# A helical minibinder against a GTP cyclohydrolase 1 type 2 homolog

The target was a GTP cyclohydrolase 1 type 2 homolog from an unclassified Candidatus Epulonipiscium, possibly a single domain of it: MYTIKDIMEKLDELAPIILAESWDNVGILVGDTKQKVTKIMCALDVDRAVLQEAVRENVDCIVTHHPFIFGAIKKVDYTTPIGHGIKTLIQNNISLISMHTNLDSAAGGINDIICEGLGITDTRVLADPTNCEPQEGLGRYGQINSMPLNKFIEKVKQYFGIQYVRVVGDLKDDITSVSVCSGSGSSFIGEASRVSQVYITGDVKFHEAQDALSKGLAIIDVGHYASEQIVVPKLKNYLQQYLDIPVICTGVNGEVFRTL

The starting binder had 85 residues: GELSPSSEKRMERARKRLEKIYEKFLERLEEGDVELAKKLLEKIENVHRLFRQFEDEGSPFIEMFKSMAEEARRRFEEMLAQRQQ

Folding the sequences together gives this model.
């Protein structure tokens, strides 16, 4: 028999909770350490569709990357998404765990997975002002075998399984240095520009793109969902190798954008 | 009270990580790097809250984490006070 404490201990081995940013909300969001766990669902986010799926599938623990409850809650108002979600989780005895910036920072975490998949080698942490271990921190940068940027863009599209990306900057003939930060990494454009020719991230806004261009940094914006949804099967496979209960990935497609 | 062997091992790993972060905090304080020292302080102060999910408030590990956070805050405030003089 497993409890939430057992699940948290395994997740802490993957992504030490102490690595979380001070402003983050990670760990047990709904439930307690003593609750039984008999079936786990992994998802990027909790939304109404994911909750409906968890109920249908008789899931009693959801593990997400993004915290469903991030800021302070003053009301549990059932007519709001947060209030309705909390009500649903409690009424169905579903615990909720988030592995967020600790998973972004962890050695072998999402950014290391991206680097491995794209052939980015000799990697270092892009932003690590507060962690003491060399491969723990936000983002990564490293080297690739020299190739034209347009060829690398096609490799990125193939890896993330997407047809389109947004690109900032001129198509360069030869690139060798690349940085990456899954999700919304525009705050690291400065760091990326000092260590790489090309930066892979999501959610880049217009003025952030102008800043990158002025610094001579090319950006490949793959979008938030595409850059992070790859963590869901990682979480599922990690837990399943240690647990003899069902661990499943959500079947819900959480991408909210459509390119027409 | 007593922790299970796996819980004690996990809390000991957390303690060792916190000690490394604390050493880095002291280095930044000595160097006068106020901005990074503050970020490290905030991380140190958050540790006991993160691990309270696993342990009661009276746990020796939780009390130790709180004590380290209080000392870090004190040192940071002393550094700020010196700069204002």
């Amino acid at each position: 028999m497993y409890t939430i404490k057992d699940i948290m201990e395994k997740l802490d081995e993957l992504a030490p909770i102490i690595l979380a940013e001070s402003w983050d909300n990670v760990g047990i969001l709904v439930g307690d350490t003593k609750q039984k766990v008999t079936k786990i669902m992994c998802a990027l986010d909790v939304d109404r569709a994911v909750l409906q799926e968890a109920v249908r599938e008789n899931v009693d623990c959801i593990v997400t990357h993004h915290p469903f409850i991030f800021g302070a809650i003053k009301k549990v108002d059932y007519t709001t998404p947060i209030g309705h979600g909390i009500k649903t989780l409690i009424q169905n005895n579903i615990s909720l765990i988030s592995m967020h910036t600790n998973l972004d920072s962890a050695a072998g975490g999402i950014n290391d997975i991206i680097c491995e998949g794209l052939g980015i080698t000799d990697t270092r942490v892009l932003a690590d002002p507060t962690n003491c271990e060399p491969q723990e921190g936000l983002g990564r940068y490293g080297q690739i075998n020299s190739m034209p940027l347009n060829k690398f863009i096609e490799k990125v599209k193939q890896y993330f399984g997407i047809q389109y990306v947004r690109v900032v900057g001129d198509l360069k003939d030869d690139i060798t240095s690349v940085s990456v930060c899954s999700g919304s990494g525009s705050s690291f454009i400065g760091e990326a520009s000092r260590v790489s020719q090309v930066y892979i991230t999501g959610d880049v806004k217009f003025h952030e793109a102008q800043d990158a261009l002025s610094k001579g940094l090319a950006i490949i914006d793959v979008g938030h969902y595409a850059s992070e949804q790859i963590v869901v099967p990682k979480l599922k496979n990690y837990l399943q190798q240690y647990l003899d209960i069902p661990v499943i990935c959500t079947g819900v497609n959480g991408e909210v954008f459509r390119t027409l | 009270g007593e922790l299970s062997p796996s819980s004690e091992k996990r809390m000991e790993r957390a303690r060792k990580r916190l000690e490394k972060i604390y050493e880095k905090f002291l280095e930044r304080l000595e160097e006068g790097d106020v901005e990074l020292a503050k970020k490290l302080l905030e991380k140190i102060e958050n540790v006991h809250r993160l691990f309270r999910q696993f342990e009661d408030e009276g746990s020796p590990f939780i009390e130790m984490f709180k004590s380290m956070a209080e000392e870090a805050r004190r040192r940071f405030e002393e550094m700020l006070a010196q700069r204002q003089q």

The site combined a nonpolar patch, formed by target Met8, Ile17 and Ile18, with acidic neighbors such as Glu9 and Asp12 and loops around Val26 and Pro129. Binder helix 1 supplied salt bridges, from Arg10, Arg17 and Lys20 to target Glu9, Glu136 and Glu133, respectively. Helix 2 laid Val47, Leu50, Phe51 and Phe54 across the patch, while its Gln53 hydrogen-bonded to the backbone of target Val26 and Ile28.

All structures and binding outcomes here were estimated by computation, and none was measured. Each variant carried one change and was compared with the template, the best design up to that point.

## The face of helix 2

E42R made little difference to the calculation. Binder Glu42, on helix 2, only grazed target Ser22, and arginine did the same. Reversing the charge found no new partner, so the starting design remained the template.

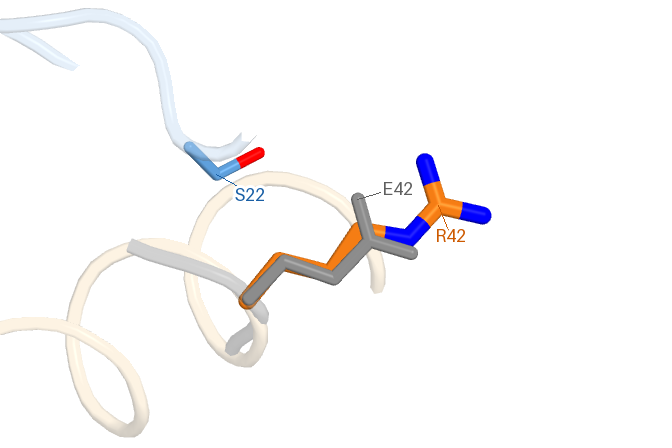
E42R beside target Ser22, with the old side chain in gray, the new one in orange and the target in blue. Throughout, dashed lines are the polar contacts of just the one model drawn; the text follows the consensus of the predictions, so the two can differ.

E42D was favored by the calculation and became the template. Aspartate kept the negative charge on a side chain one carbon shorter, yet it too merely brushed Ser22. The contacts did not explain the gain.

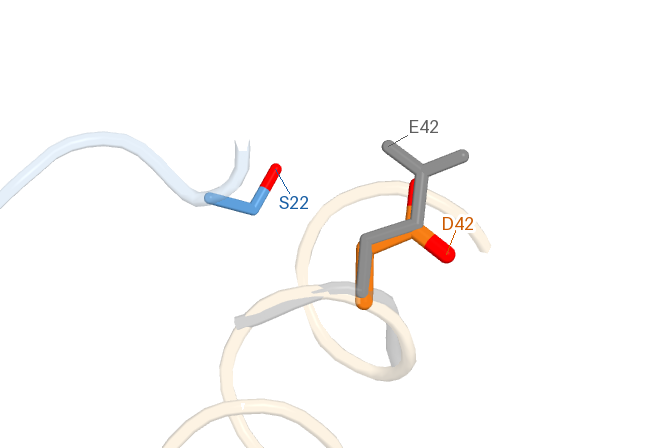
E42D and target Ser22.

L50F was expected to hurt binding. Leu50, on helix 2, rested against target Ile17, and phenylalanine reached Met8 as well. However, binder Gln53 lost its contact with Met8 and its hydrogen bond to the Val26 backbone. Binder Pro5 also left target Glu13, while Ser7 gained a hydrogen bond to target Glu9. The larger ring may have bought its extra contact at its neighbor's expense, and leucine stayed.

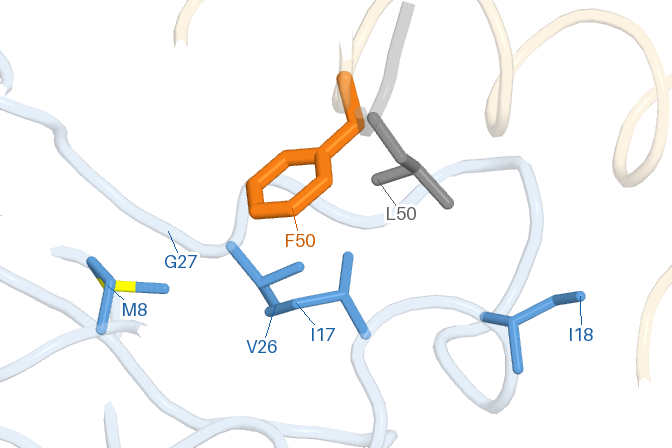
L50F among target Met8, Ile17, Ile18, Val26 and Gly27.

## The amino terminus and the nonpolar patch

P5Y left the prediction about where it was and was not kept. Pro5, near the start of helix 1, lay against target Glu13, whereas tyrosine made no lasting contact. Binder Arg10 gained a salt bridge to target Asp12. Either these differences offset each other or neither mattered much.

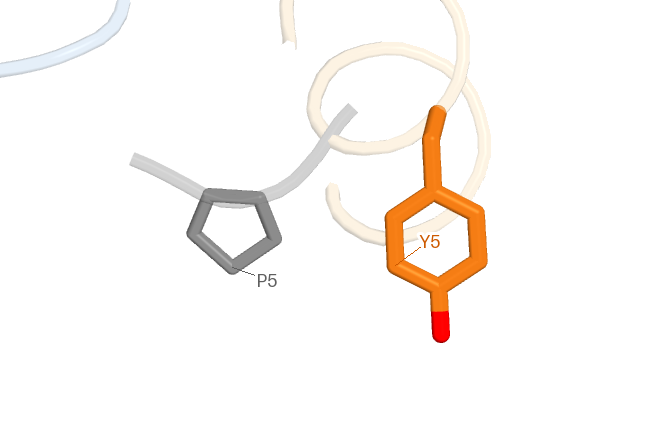
P5Y, with the old binder superposed on the new pose and no target residue near enough to draw.

The calculation strongly disfavored L50N. Asparagine still touched target Ile17, but it put a polar amide against a hydrocarbon side chain, where shedding water was probably costly. Binder Gln53 lost contact with target Met8 and Ile28, and Phe54 with target Glu9. New contacts from binder Ser7 to Glu9 and from Asn46 to Ser22 did not compensate. Together with the phenylalanine variant, this suggested that position 50 suited a nonpolar side chain of moderate size.

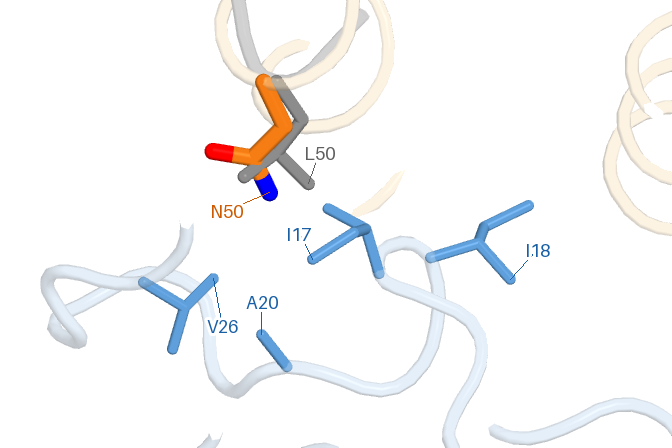
L50N with target Ile17, Ile18, Ala20 and Val26.

E2H was essentially neutral in the calculation. Glu2, in the binder's amino-terminal loop, skimmed target Tyr242, and histidine found no stable partner. The Pro5 contact with target Glu13 disappeared again without evident cost, suggesting that this end of the binder contributed little. The template was unchanged.

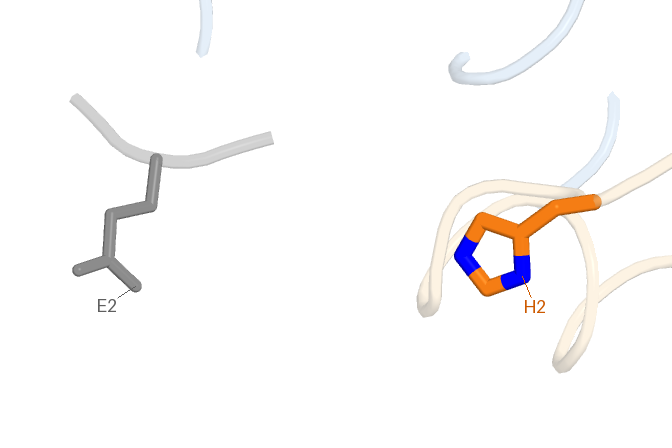
E2H, with the old binder superposed on the new pose and no target residue within drawing range.

## Along helix 2

D42Q was disfavored by the calculation, so aspartate stayed. Glutamine grazed target Ser22 just as aspartate had, while further along the helix binder Gln53 lost contact with target Met8 and Ile28. Charge alone could not account for the series, since glutamate and arginine had fared alike. Aspartate was the shortest residue tried here, and its advantage may have been an indirect effect on how the helix sat.

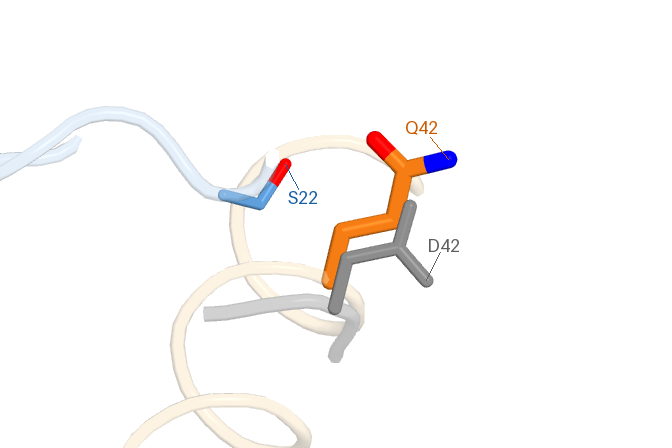
D42Q next to target Ser22.

F54Y was predicted to weaken binding and was dropped. Phe54, at the end of helix 2, contacted target Met8, Glu9, Asp12 and Ile17, and its backbone hydrogen-bonded to Lys5. Tyrosine kept Met8 and Ile17 but otherwise shifted toward Ile28 and Thr33, giving up the Lys5 bond.

Helix 1 was affected too: Arg10 lost its salt bridge to target Glu9, Ile21 left Ile18 and Pro5 left Glu13, although Ser6 gained a hydrogen bond to Glu9. The added hydroxyl apparently could not be accommodated with the ring in its original place.

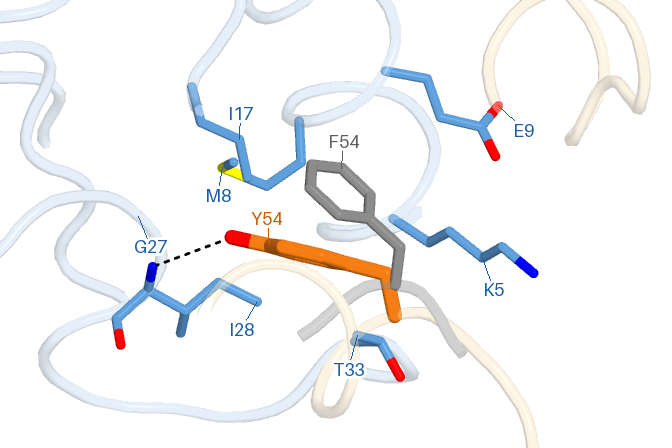
F54Y surrounded by target Lys5, Met8, Glu9, Ile17, Ile28 and Thr33.

K43R came out about level with the template in the calculation. Lys43, on helix 2, leaned on target Thr130. Arginine added a salt bridge to Glu21 and hydrogen bonds to Thr130, Asn131 and the backbone of Ile18, Leu19 and Ala20. Elsewhere, binder Arg10 paired with target Glu13 and Arg17 touched Cys132, while Pro5 left Glu13.

This richer network brought no clear advantage, perhaps because polar groups must give up bonds to water in order to bond with each other. Lysine was retained.

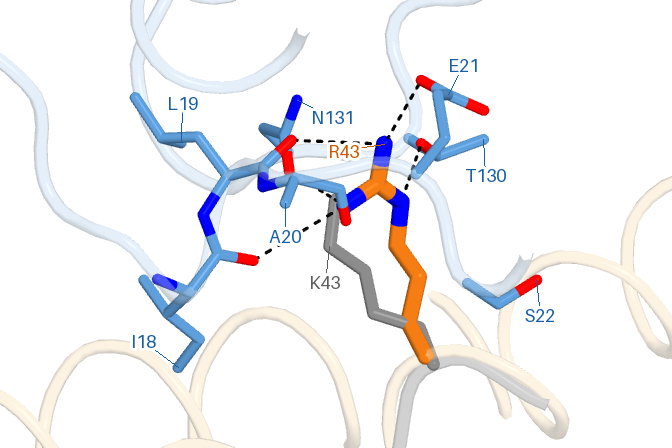
K43R with target Ile18, Leu19, Ala20, Glu21, Thr130 and Asn131.

F51Y was expected to help, and it joined Asp42 in the template. In the previous template, Phe51 on helix 2 contacted only target Ile17, whereas tyrosine covered both Ile17 and Ile18. Binder Arg10 also gained a salt bridge to target Asp12, and Pro5 lost Glu13.

That salt bridge had appeared with P5Y without benefit, so better seating of the ring seemed the likelier explanation. The hydroxyl itself showed no hydrogen bond to the target in this model. The same substitution had been disfavored at position 54, which showed how much depended on the ring's surroundings.

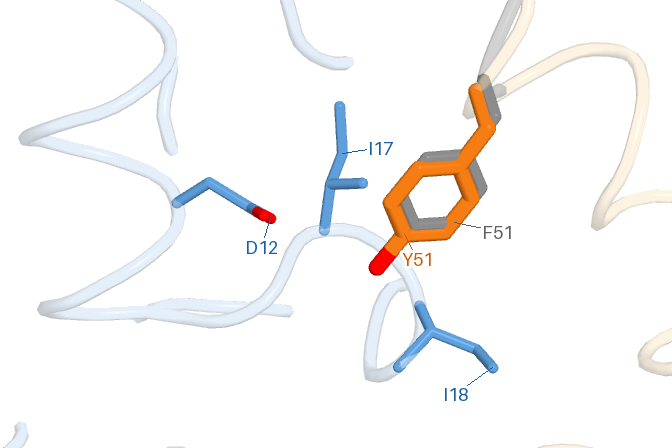
F51Y near target Asp12, Ile17 and Ile18.

## Helix 1 and the end of helix 2

K9R had no appreciable predicted effect and was not adopted. Neither lysine nor arginine at this helix 1 position held a contact with the target, and the swap preserved the charge.

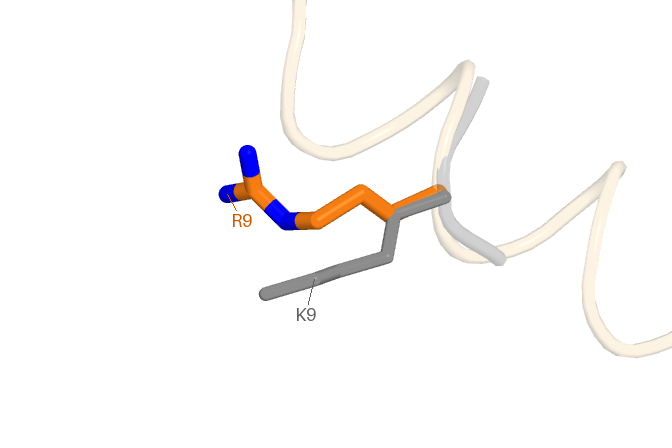
K9R, with no target residue close enough to show.

The calculation disfavored E55F. Binder Glu55, in the loop after helix 2, lightly touched target Lys5, while phenylalanine made no persistent contact. Binder Gln53 lost Met8 and its bond to the Val26 backbone, and Lys24 lost contact with target Cys132. Replacing an acid near a lysine with an unpartnered ring may have removed a weak attraction or disturbed the end of the helix. Glutamate stayed.

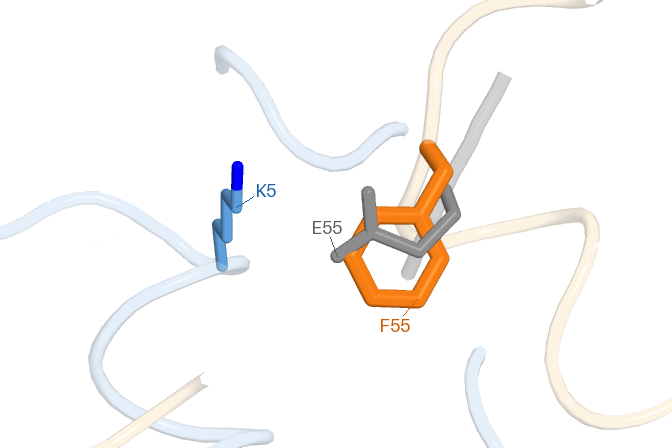
E55F and target Lys5.

With K16R, predicted binding was much the same. Binder position 16, on helix 1, had no consistent target partner with either side chain. Arginine formed no salt bridge to nearby target Glu133, and the template stood.

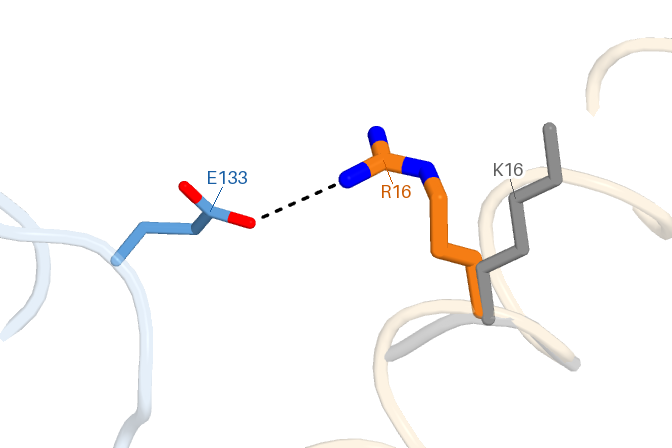
K16R in the vicinity of target Glu133.

F54L was expected to hurt and was not carried forward. Leucine kept target Met8 and touched Ile28, but lost Glu9, Asp12, Ile17 and the backbone bond to Lys5. Binder Tyr51 now hydrogen-bonded to target Asp12, while Arg10 lost its salt bridge there. Gln53 again lost Met8 and the Val26 bond. With both a smaller aliphatic side chain and a hydroxylated ring disfavored, this spot appeared to fit phenylalanine's particular shape.

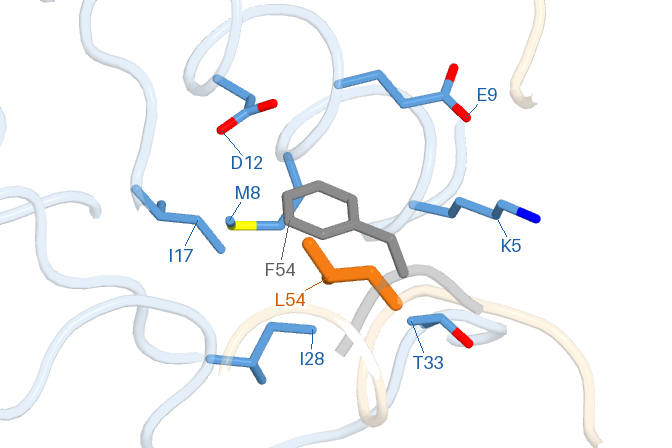
F54L among target Lys5, Met8, Glu9, Asp12, Ile17, Ile28 and Thr33.

## What the target wants from a binder

The best design carried E42D and F51Y. The calculation favored it over the start, and its interface was predicted with confidence: GELSPSSEKRMERARKRLEKIYEKFLERLEEGDVELAKKLLDKIENVHRLYRQFEDEGSPFIEMFKSMAEEARRRFEEMLAQRQQ

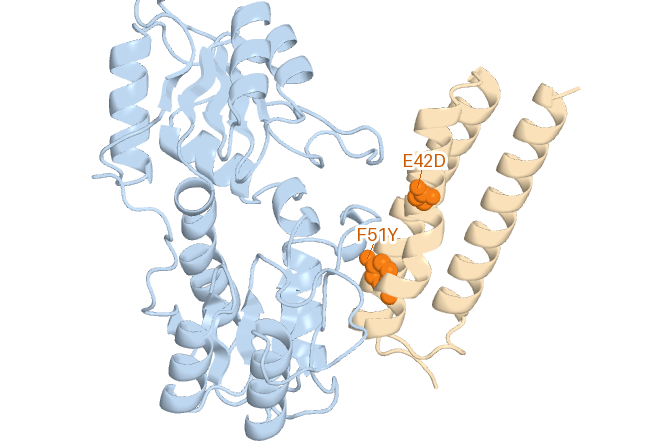
The final complex, with the target in pale blue, the binder in pale orange and the changed side chains at positions 42 and 51 as orange spheres.

The predictions favored a closely fitted nonpolar face over target Met8, Ile17 and Ile18, with leucine at binder position 50, tyrosine at 51 and phenylalanine at 54. At the rim they preferred aspartate at 42, for reasons the contacts left open.

The modelled interface also used basic Arg10, Arg17 and Lys20 against target acids, and Lys24, Lys43 and Gln53 for hydrogen bonds to target loops. Nonpolar Ile21 and Val47 met Ile18, while Leu36 and Leu40 met Pro129 and Thr130. Of these supporting positions, only 43 was varied.

The calculations argued against an aromatic ring at 50 or 55, tyrosine or leucine at 54, glutamine at 42 and, above all, a polar amide at 50. Most disfavored variants loosened the contacts of Gln53, making it worth watching. The changes tried at 2, 5, 9 and 16, and the extra polar bonds from arginine at 43, offered no clear predicted gain.